# Side-chain swaps in a nanobody against an ABM domain-containing protein

The target is a bacterial ABM domain-containing protein: MVTHLHVGFKIKNYEQWKQGYDASAKLRKASGEISFQVFRNVDDPNTVTVLSAQKSAEKVQAFLDSPDLKARMKAAGIIEMGRMLIMEQMDSGTH

The starting nanobody, numbered sequentially along its chain: QVQLVESGGGLVQAGGSLRLSCAASRRYVILLNMAWFRQAPGKEREFVAKIGIYLGDTTYGDSVKGRFTISRDKGKNTVYLQMDSLKPEDTAVYYCAARNQWSRGNGAEEFDYWGQGTQVTVSS

Predicted complex (target, then binder):
């Protein structure tokens, strides 16, 4: 079952965070990530949200519990965690 | 659906030590903070300590700072409270609490999930 992950946080520096995020791409793919979108808050560009599609909720939970992820988040300059939500997509569309 | 289960409570002499554990089980809920509160008879629930699950950041209540240590298991949503240099005034029911969002607040109203509590009694 495809699951969606919402992760929000504050960071020290976007370029530092983005470099670490990009470097983790193979790990995320191996952990079941299908796709991702990265957003910066317009009014506070050091607040970042990531939305991603994931192959399963179980794999997402295991990934979020991994010591490797926790170490990478510290190294990427994350200073605050926002909401982390495992979600079901109910609708999508374009206009 | 989050279930918190405390263990490790009991009777101990003043000056002694005790270690509490709280195991979290959950389904499709990500916990960002876990905390300990305590309530002595006739008193309000008091913040003891909290820990951030991902960044490992800790906060302590003034009355326990330097004597209590909160920690977590790397691979599980289990937290511990090491209580050293215990005093009779530490006697209380100790509650594990958790929430699925980061917050700077330490009030009981800031926490969404609660355990049933474990009794700690410190004798003179």
């Amino acid at each position: 079952m495809v699951t969606h992950l919402h992760v929000g946080f504050k960071i020290k520096n976007y370029e530092q965070w983005k470099q670490g995020y990009d470097a983790s791409a193979k790990l995320r793919k191996a952990s079941g990530e299908i796709s991702f979108q990265v957003f910066r808050n317009v009014d506070d560009p050091n607040t970042v949200t990531v939305l991603s599609a994931q192959k399963s909720a179980e794999k997402v939970q295991a990934f979020l519990d991994s010591p490797d992820l926790k170490a990478r988040m510290k190294a990427a300059g994350i200073i605050e965690m926002g909401r982390m939500l495992i979600m079901e997509q109910m609708d999508s569309g374009t206009h | 659906q989050v279930q918190l289960v405390e263990s490790g409570g009991g009777l101990v002499q003043a000056g002694g030590s005790l270690r509490l554990s709280c195991a979290a089980s959950r389904r499709y809920v990500i916990l960002l903070n876990m905390a300990w509160f305590r309530q002595a008879p006739g008193k309000e629930r008091e913040f003891v300590a909290k820990i951030g699950i991902y960044l490992g950041d800790t906060t302590y209540g003034d009355s326990v700072k330097g004597r209590f240590t909160i920690s977590r298991d790397k691979g599980k949503n289990t937290v511990y409270l090491q209580m050293d240099s215990l005093k009779p005034e530490d006697t209380a029911v100790y509650y594990c609490a958790a929430r699925n969002q980061w917050s700077r607040g330490n009030g009981a109203e800031e926490f969404d999930y609660w355990g049933q509590g474990t009794q700690v009694t410190v004798s003179s």

All structures and binding outcomes here are computed predictions, not measurements.

## Round 1: L32R and L55V

The binder's Leu32, in CDR1, rests against target Met84, while its Leu55, in CDR2, meets target Ile78 and Met81. Together, L32R and L55V leave the nanobody a weaker predicted binder, with no reliable binding arrangement. A charge beside methionine or a shorter hydrophobic side chain could each spoil the fit.

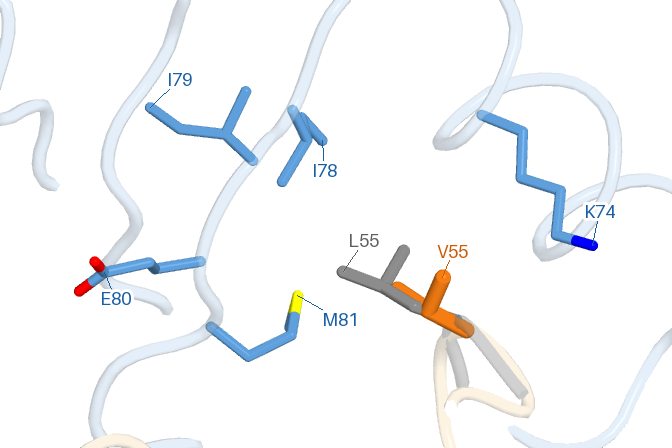
L55V overlaid on the earlier pose near target Ile78 and Met81, with the old side chain gray, the new one orange and target residues blue. Each close-up shows one of several predicted models, with close polar atoms joined by dashes; only those that persist from model to model count as bonds in the text.

## Round 2: I53E and Y54D

In the binder's CDR2, Ile53 only grazes target Lys70. Its neighbor Tyr54 lies against target Leu64, Lys70, Met73 and Met84 and hydrogen-bonds to the Leu64 backbone. Against the best design so far, the I53E/Y54D variant ranks lower for predicted binding, and its placement is uncertain. Acids might seem suited to Lys70, but aspartate probably cannot replace a ring among these largely nonpolar side chains.

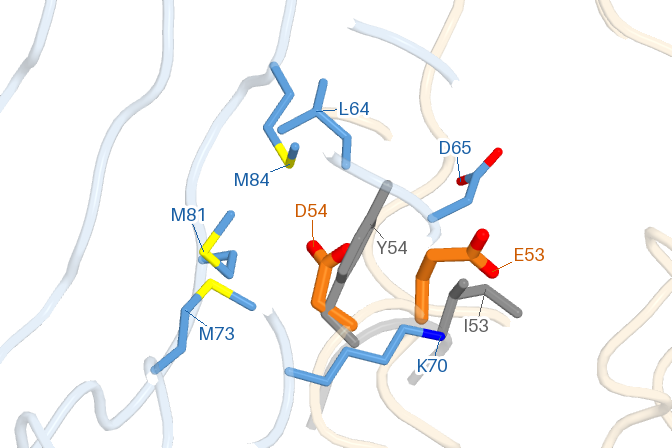
Y54D and I53E near target Leu64, Lys70, Met73 and Met84.

## Round 3: Y54L and L55V

These swaps shrink the binder's Tyr54 and Leu55, which cover the target's Leu64 and nearby methionines. The pair is a predicted setback for binding, and no convincing complex emerges. Both positions stay hydrophobic, so size and shape may matter too.

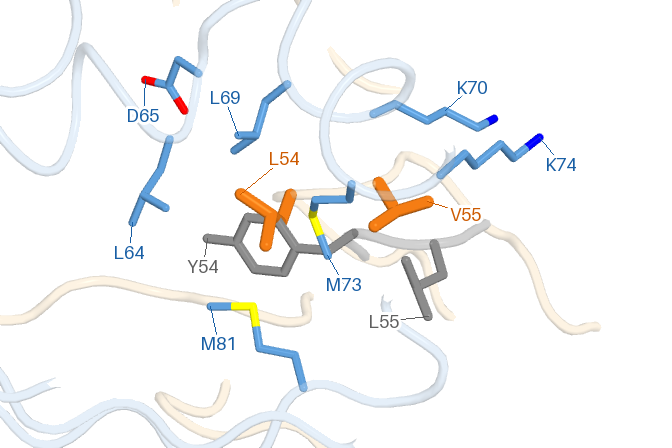
Y54L and L55V near target Leu64, Met73 and Met81.

## Round 4: Y28F and Y54S

The binder's Tyr28, in CDR1, sits against Ala57 on a target helix, and Tyr54 covers the patch around target Leu64. The sequence containing Y28F and Y54S is predicted to bind more loosely, without a settled position. Phenylalanine drops only a hydroxyl whereas serine drops a whole ring, making Y54S the likelier, though unproven, cause.

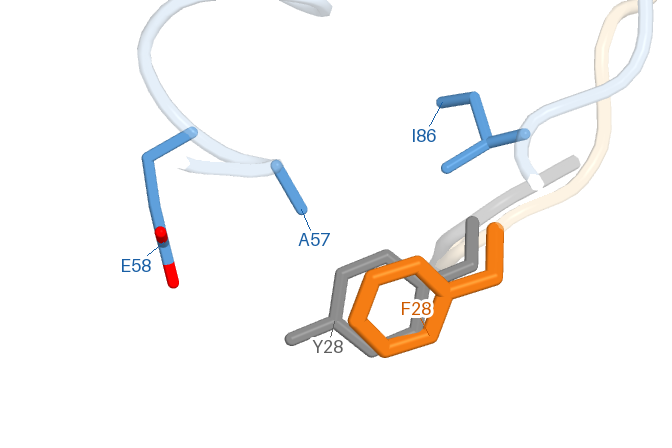
Y28F overlaid on the earlier pose near target Ala57, Glu58 and Ile86.

## Round 5: Y54L and N100E

Leucine again replaces the binder's Tyr54, this time alongside a swap at CDR3 Asn100, which brushes target Arg83 and Leu85. Where Y54L and N100E are made, predicted affinity slips. The model cannot place the binder reliably, so there is no evidence of glutamate pairing with Arg83. Losing the tyrosine is the thread shared with round 3.

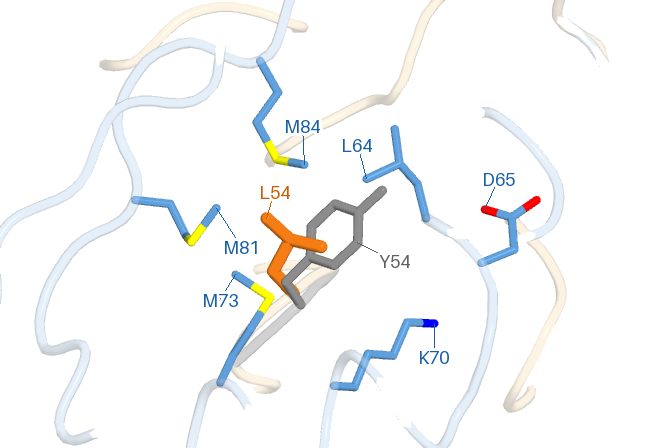
Y54L overlaid on the earlier pose near target Leu64, Met73 and Met84.

## Round 6: Y28W and Y54E

The binder's ring against target Ala57 grows, and its ring against target Leu64 becomes an acid. Y28W with Y54E yields a weaker predicted binder whose docking is unresolved. Tryptophan may crowd the helix, but burying glutamate's charge in a nonpolar patch is also a plausible cause.

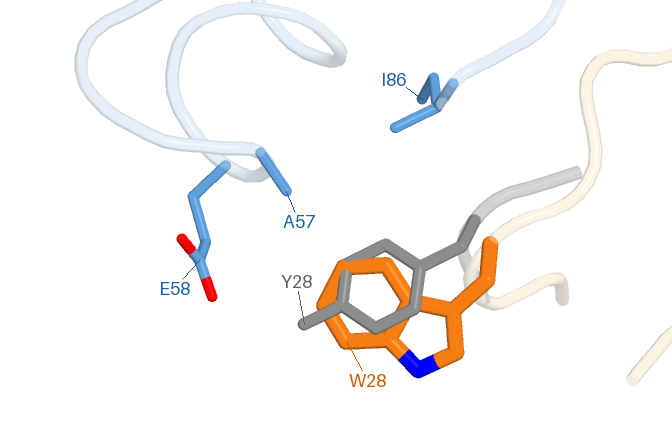
Y28W overlaid on the earlier pose near target Ala57, Glu58 and Ile86.

## Round 7: W102L and R104Y

In the binder's CDR3, Trp102 leans on target Glu80 and Met81, and Arg104 forms a salt bridge with Glu80. The W102L/R104Y variant ranks below the best design so far for predicted binding. No dependable pose results, perhaps because the swaps remove ring packing and charge pairing at once.

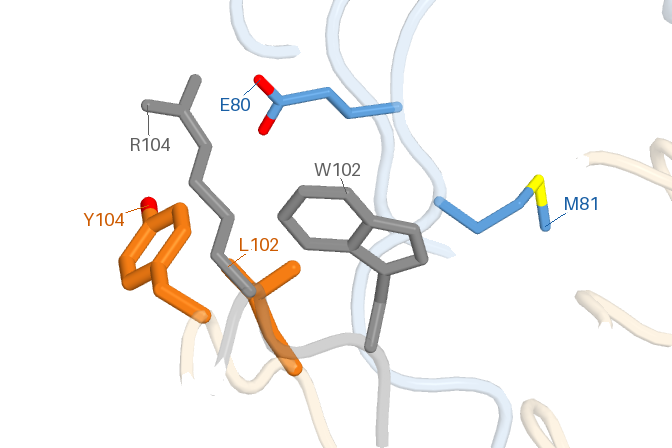
W102L and R104Y overlaid on the earlier pose near target Glu80 and Met81.

## Round 8: N100Y and W102P

The binder's Asn100 skims target Arg83 and Leu85, while Trp102 covers target Glu80 and Met81. Introduced together, N100Y and W102P are a predicted improvement for binding, and both carry forward.

On the binder, Pro102 now nestles against target Gly82 and Arg83, Tyr100 lightly touches target Leu85, and Leu55 gains contact with target Glu80. Proline may stiffen CDR3 and fit close to the strand where glycine leaves room, although neither swap is tested alone.

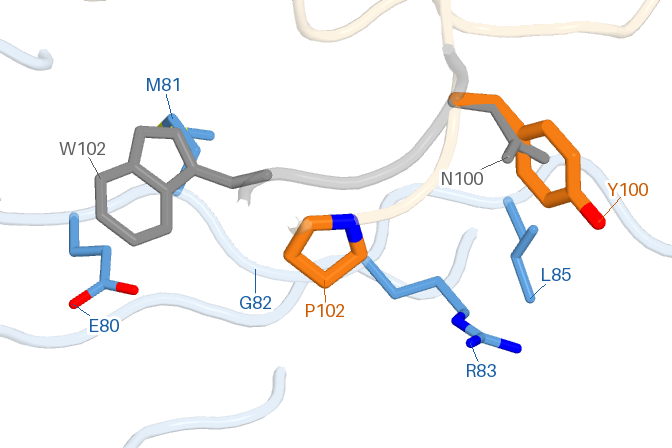
W102P and N100Y along target Glu80 to Arg83 and Leu85.

## Round 9: Y28L and P102I

The binder's Tyr28 contacts target Ala57, and its new Pro102 contacts target Gly82 and Arg83. With Y28L and P102I, the sequence is expected to bind much more loosely, and no credible pose is found. Losing either the aromatic surface or proline's backbone constraint could be responsible.

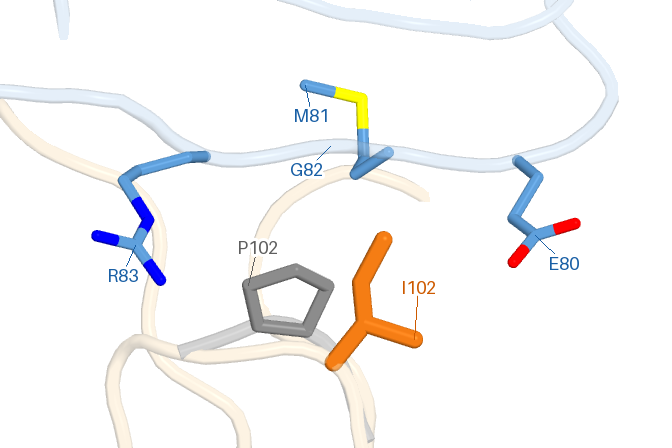
P102I overlaid on the earlier pose near target Gly82 and Arg83.

## Round 10: V29T

The binder's Val29, in CDR1, has only glancing contact with target Gln61. Where V29T is made, predicted affinity climbs, and the swap is kept.

Thr29 itself makes no lasting target contact. Instead, the binder's Arg27 gains a backbone hydrogen bond with target Gln61, and Tyr28 extends its packing to target Glu58 and Ile86. Threonine resembles valine in shape but is polar, so it may help indirectly by settling the loop.

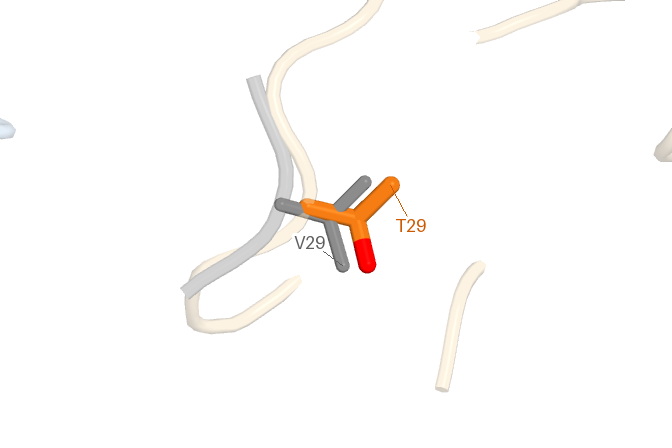
V29T, with no target residue close enough to draw.

## Round 11: R27L and G56W

The binder's Arg27 makes that backbone hydrogen bond with target Gln61, and CDR2 Gly56 just reaches target Lys70. R27L and G56W leave a far weaker predicted binder that cannot be positioned with confidence. Tryptophan may clash or forbid a turn that glycine allows, though the arginine's loss could also count.

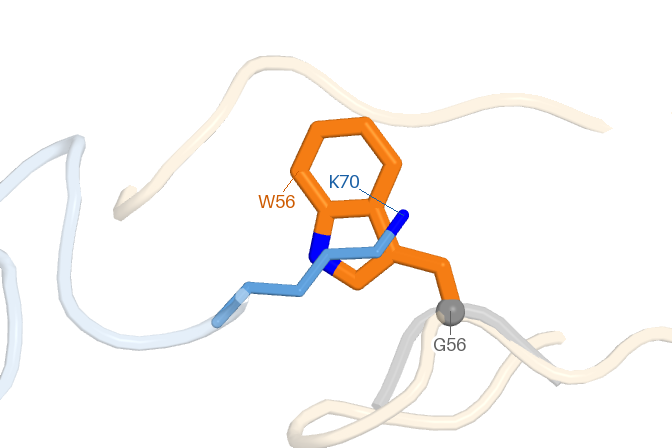
G56W overlaid on the earlier pose near target Lys70.

## Round 12: L32I

The binder's Leu32 still lies against target Met84. Compared with the best design so far, the L32I variant ranks about equally for predicted binding and is not adopted. Ile32 keeps the Met84 contact, suggesting that this spot accepts either branching pattern in a hydrophobic side chain of this size.

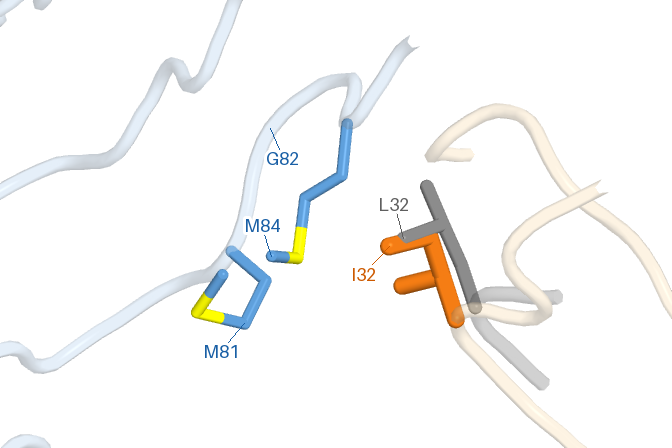
L32I near target Met81, Gly82 and Met84.

## Round 13: R27I and Y28H

The binder's Arg27 links to target Gln61, while Tyr28 touches target Ala57, Glu58 and Ile86 and hydrogen-bonds to Glu58. R27I with Y28H is a large predicted setback for binding.

Ile27 has no persistent target contact, and His28 retains only Ala57. The binder's Arg104 also loses its salt bridge with target Glu80, along with an unfavorable approach to target Lys10. Such distant changes suggest that the whole binder shifts.

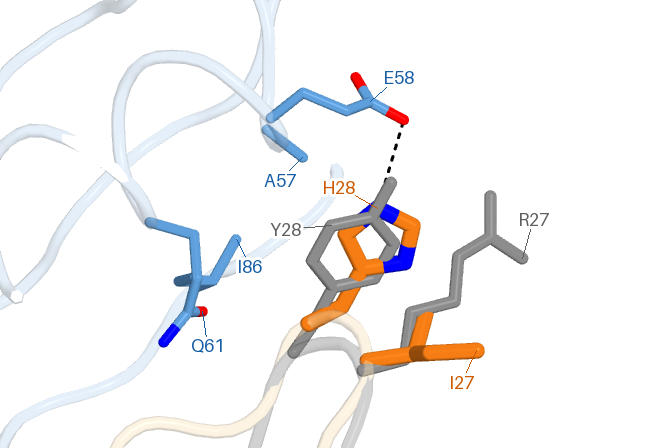
Y28H and R27I near target Ala57, Glu58, Gln61 and Ile86.

## Round 14: Y28H

Now only the binder's Tyr28 changes, at its site among target Ala57, Glu58 and Ile86. The sequence containing Y28H is predicted to bind far more loosely, so this swap alone could account for round 13.

His28 touches just Ile86. The binder also loses Arg27's bond with target Gln61, Leu55's contact with target Ile78 and Arg104's bridge to target Glu80. The smaller, more polar ring probably cannot both cover this surface and reach Glu58.

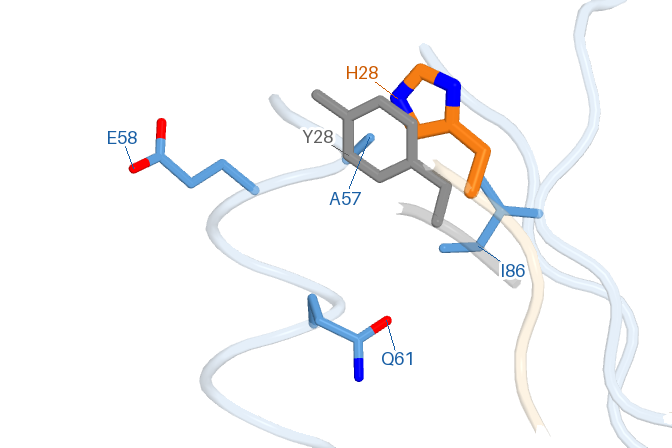
Y28H near target Ala57, Glu58, Gln61 and Ile86.

## Round 15: G52E and Y100T

The binder's Gly52, in CDR2, has no consistent target contact, and Tyr100 by now rests on target Leu85. With G52E and Y100T, modelled affinity climbs, and both carry forward.

Glu52 likewise stays off the target, and Thr100 merely grazes target Arg83. The binder's Leu32 moves from target Met84 to Met81 and Gly82. Its Tyr28 trades packing on target Glu58 for Gln61 while keeping the Glu58 hydrogen bond, and its Arg26 loses a salt bridge with target Asp65. The loops may seat better, but these contacts do not clearly explain the gain or credit either swap.

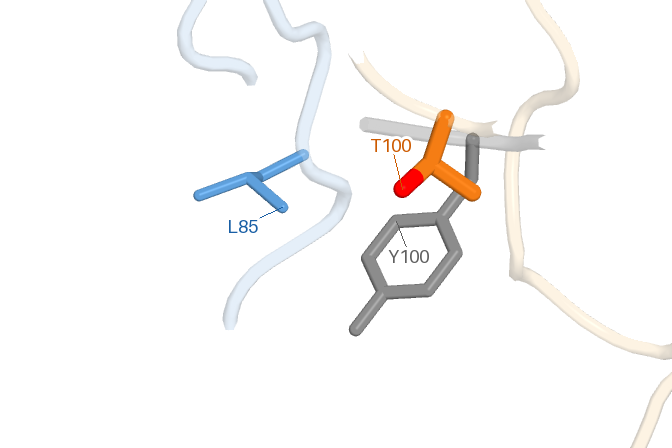
Y100T near target Leu85.

## Round 16: Y28R and L32A

The binder's Tyr28 spans target Ala57, Gln61 and Ile86 and bonds to Glu58, while Leu32 meets target Met81 and Gly82. Y28R and L32A produce a much weaker predicted binder.

Arg28 only skims target Ile86 and Glu88, and Ala32 hardly reaches target Met84. The binder's Arg26 picks up target Gln61 and Asp65, and Glu52 meets target Met81, but Arg27 loses target Gln61 and Asp57 loses its salt bridge with target Lys74. The new contacts apparently cannot repay the lost packing.

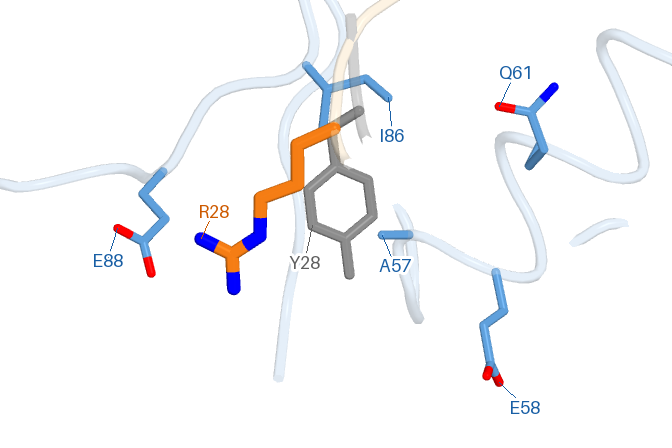
Y28R near target Glu58, Ile86 and Glu88.

## What this target wants from a binder

The best design overall comes from round 15 and carries V29T, G52E, N100T and W102P: QVQLVESGGGLVQAGGSLRLSCAASRRYTILLNMAWFRQAPGKEREFVAKIEIYLGDTTYGDSVKGRFTISRDKGKNTVYLQMDSLKPEDTAVYYCAARTQPSRGNGAEEFDYWGQGTQVTVSS

It ranks far above the start for predicted binding, with a moderately confident interface.

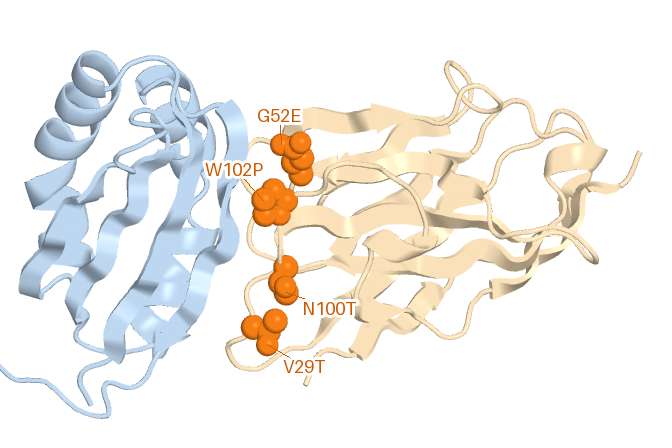
The final complex, with the target pale blue, the binder pale orange and side chains that differ from the start as orange spheres.

The predictions favor aromatic and hydrophobic coverage of the target's helices and neighboring strand. Binder Tyr28 has the clearest support, combining packing on target Ala57, Gln61 and Ile86 with a hydrogen bond to Glu58. Binder Tyr54 covers target Leu64, Met73 and Met84, and every variant lacking it fares worse, though each includes a second swap. The binder's Ile30, Leu32 and Leu55 extend this nonpolar surface, and isoleucine is also tolerated at 32.

Around that core, the binder's Arg27 backbone bonds with target Gln61, its Asp57 pairs with target Lys74, and its Gln101 hydrogen-bonds to target Arg83. The favored design also has compact Pro102 against target Gly82 and polar residues at binder positions 29, 52 and 100, which seem to act indirectly.

The predictions argue against histidine at binder position 28. More tentatively, since the evidence comes from paired swaps, they disfavor shrinking or charging the side chains at 28, 32 and 54, shortening Leu55, or adding bulk at Gly56.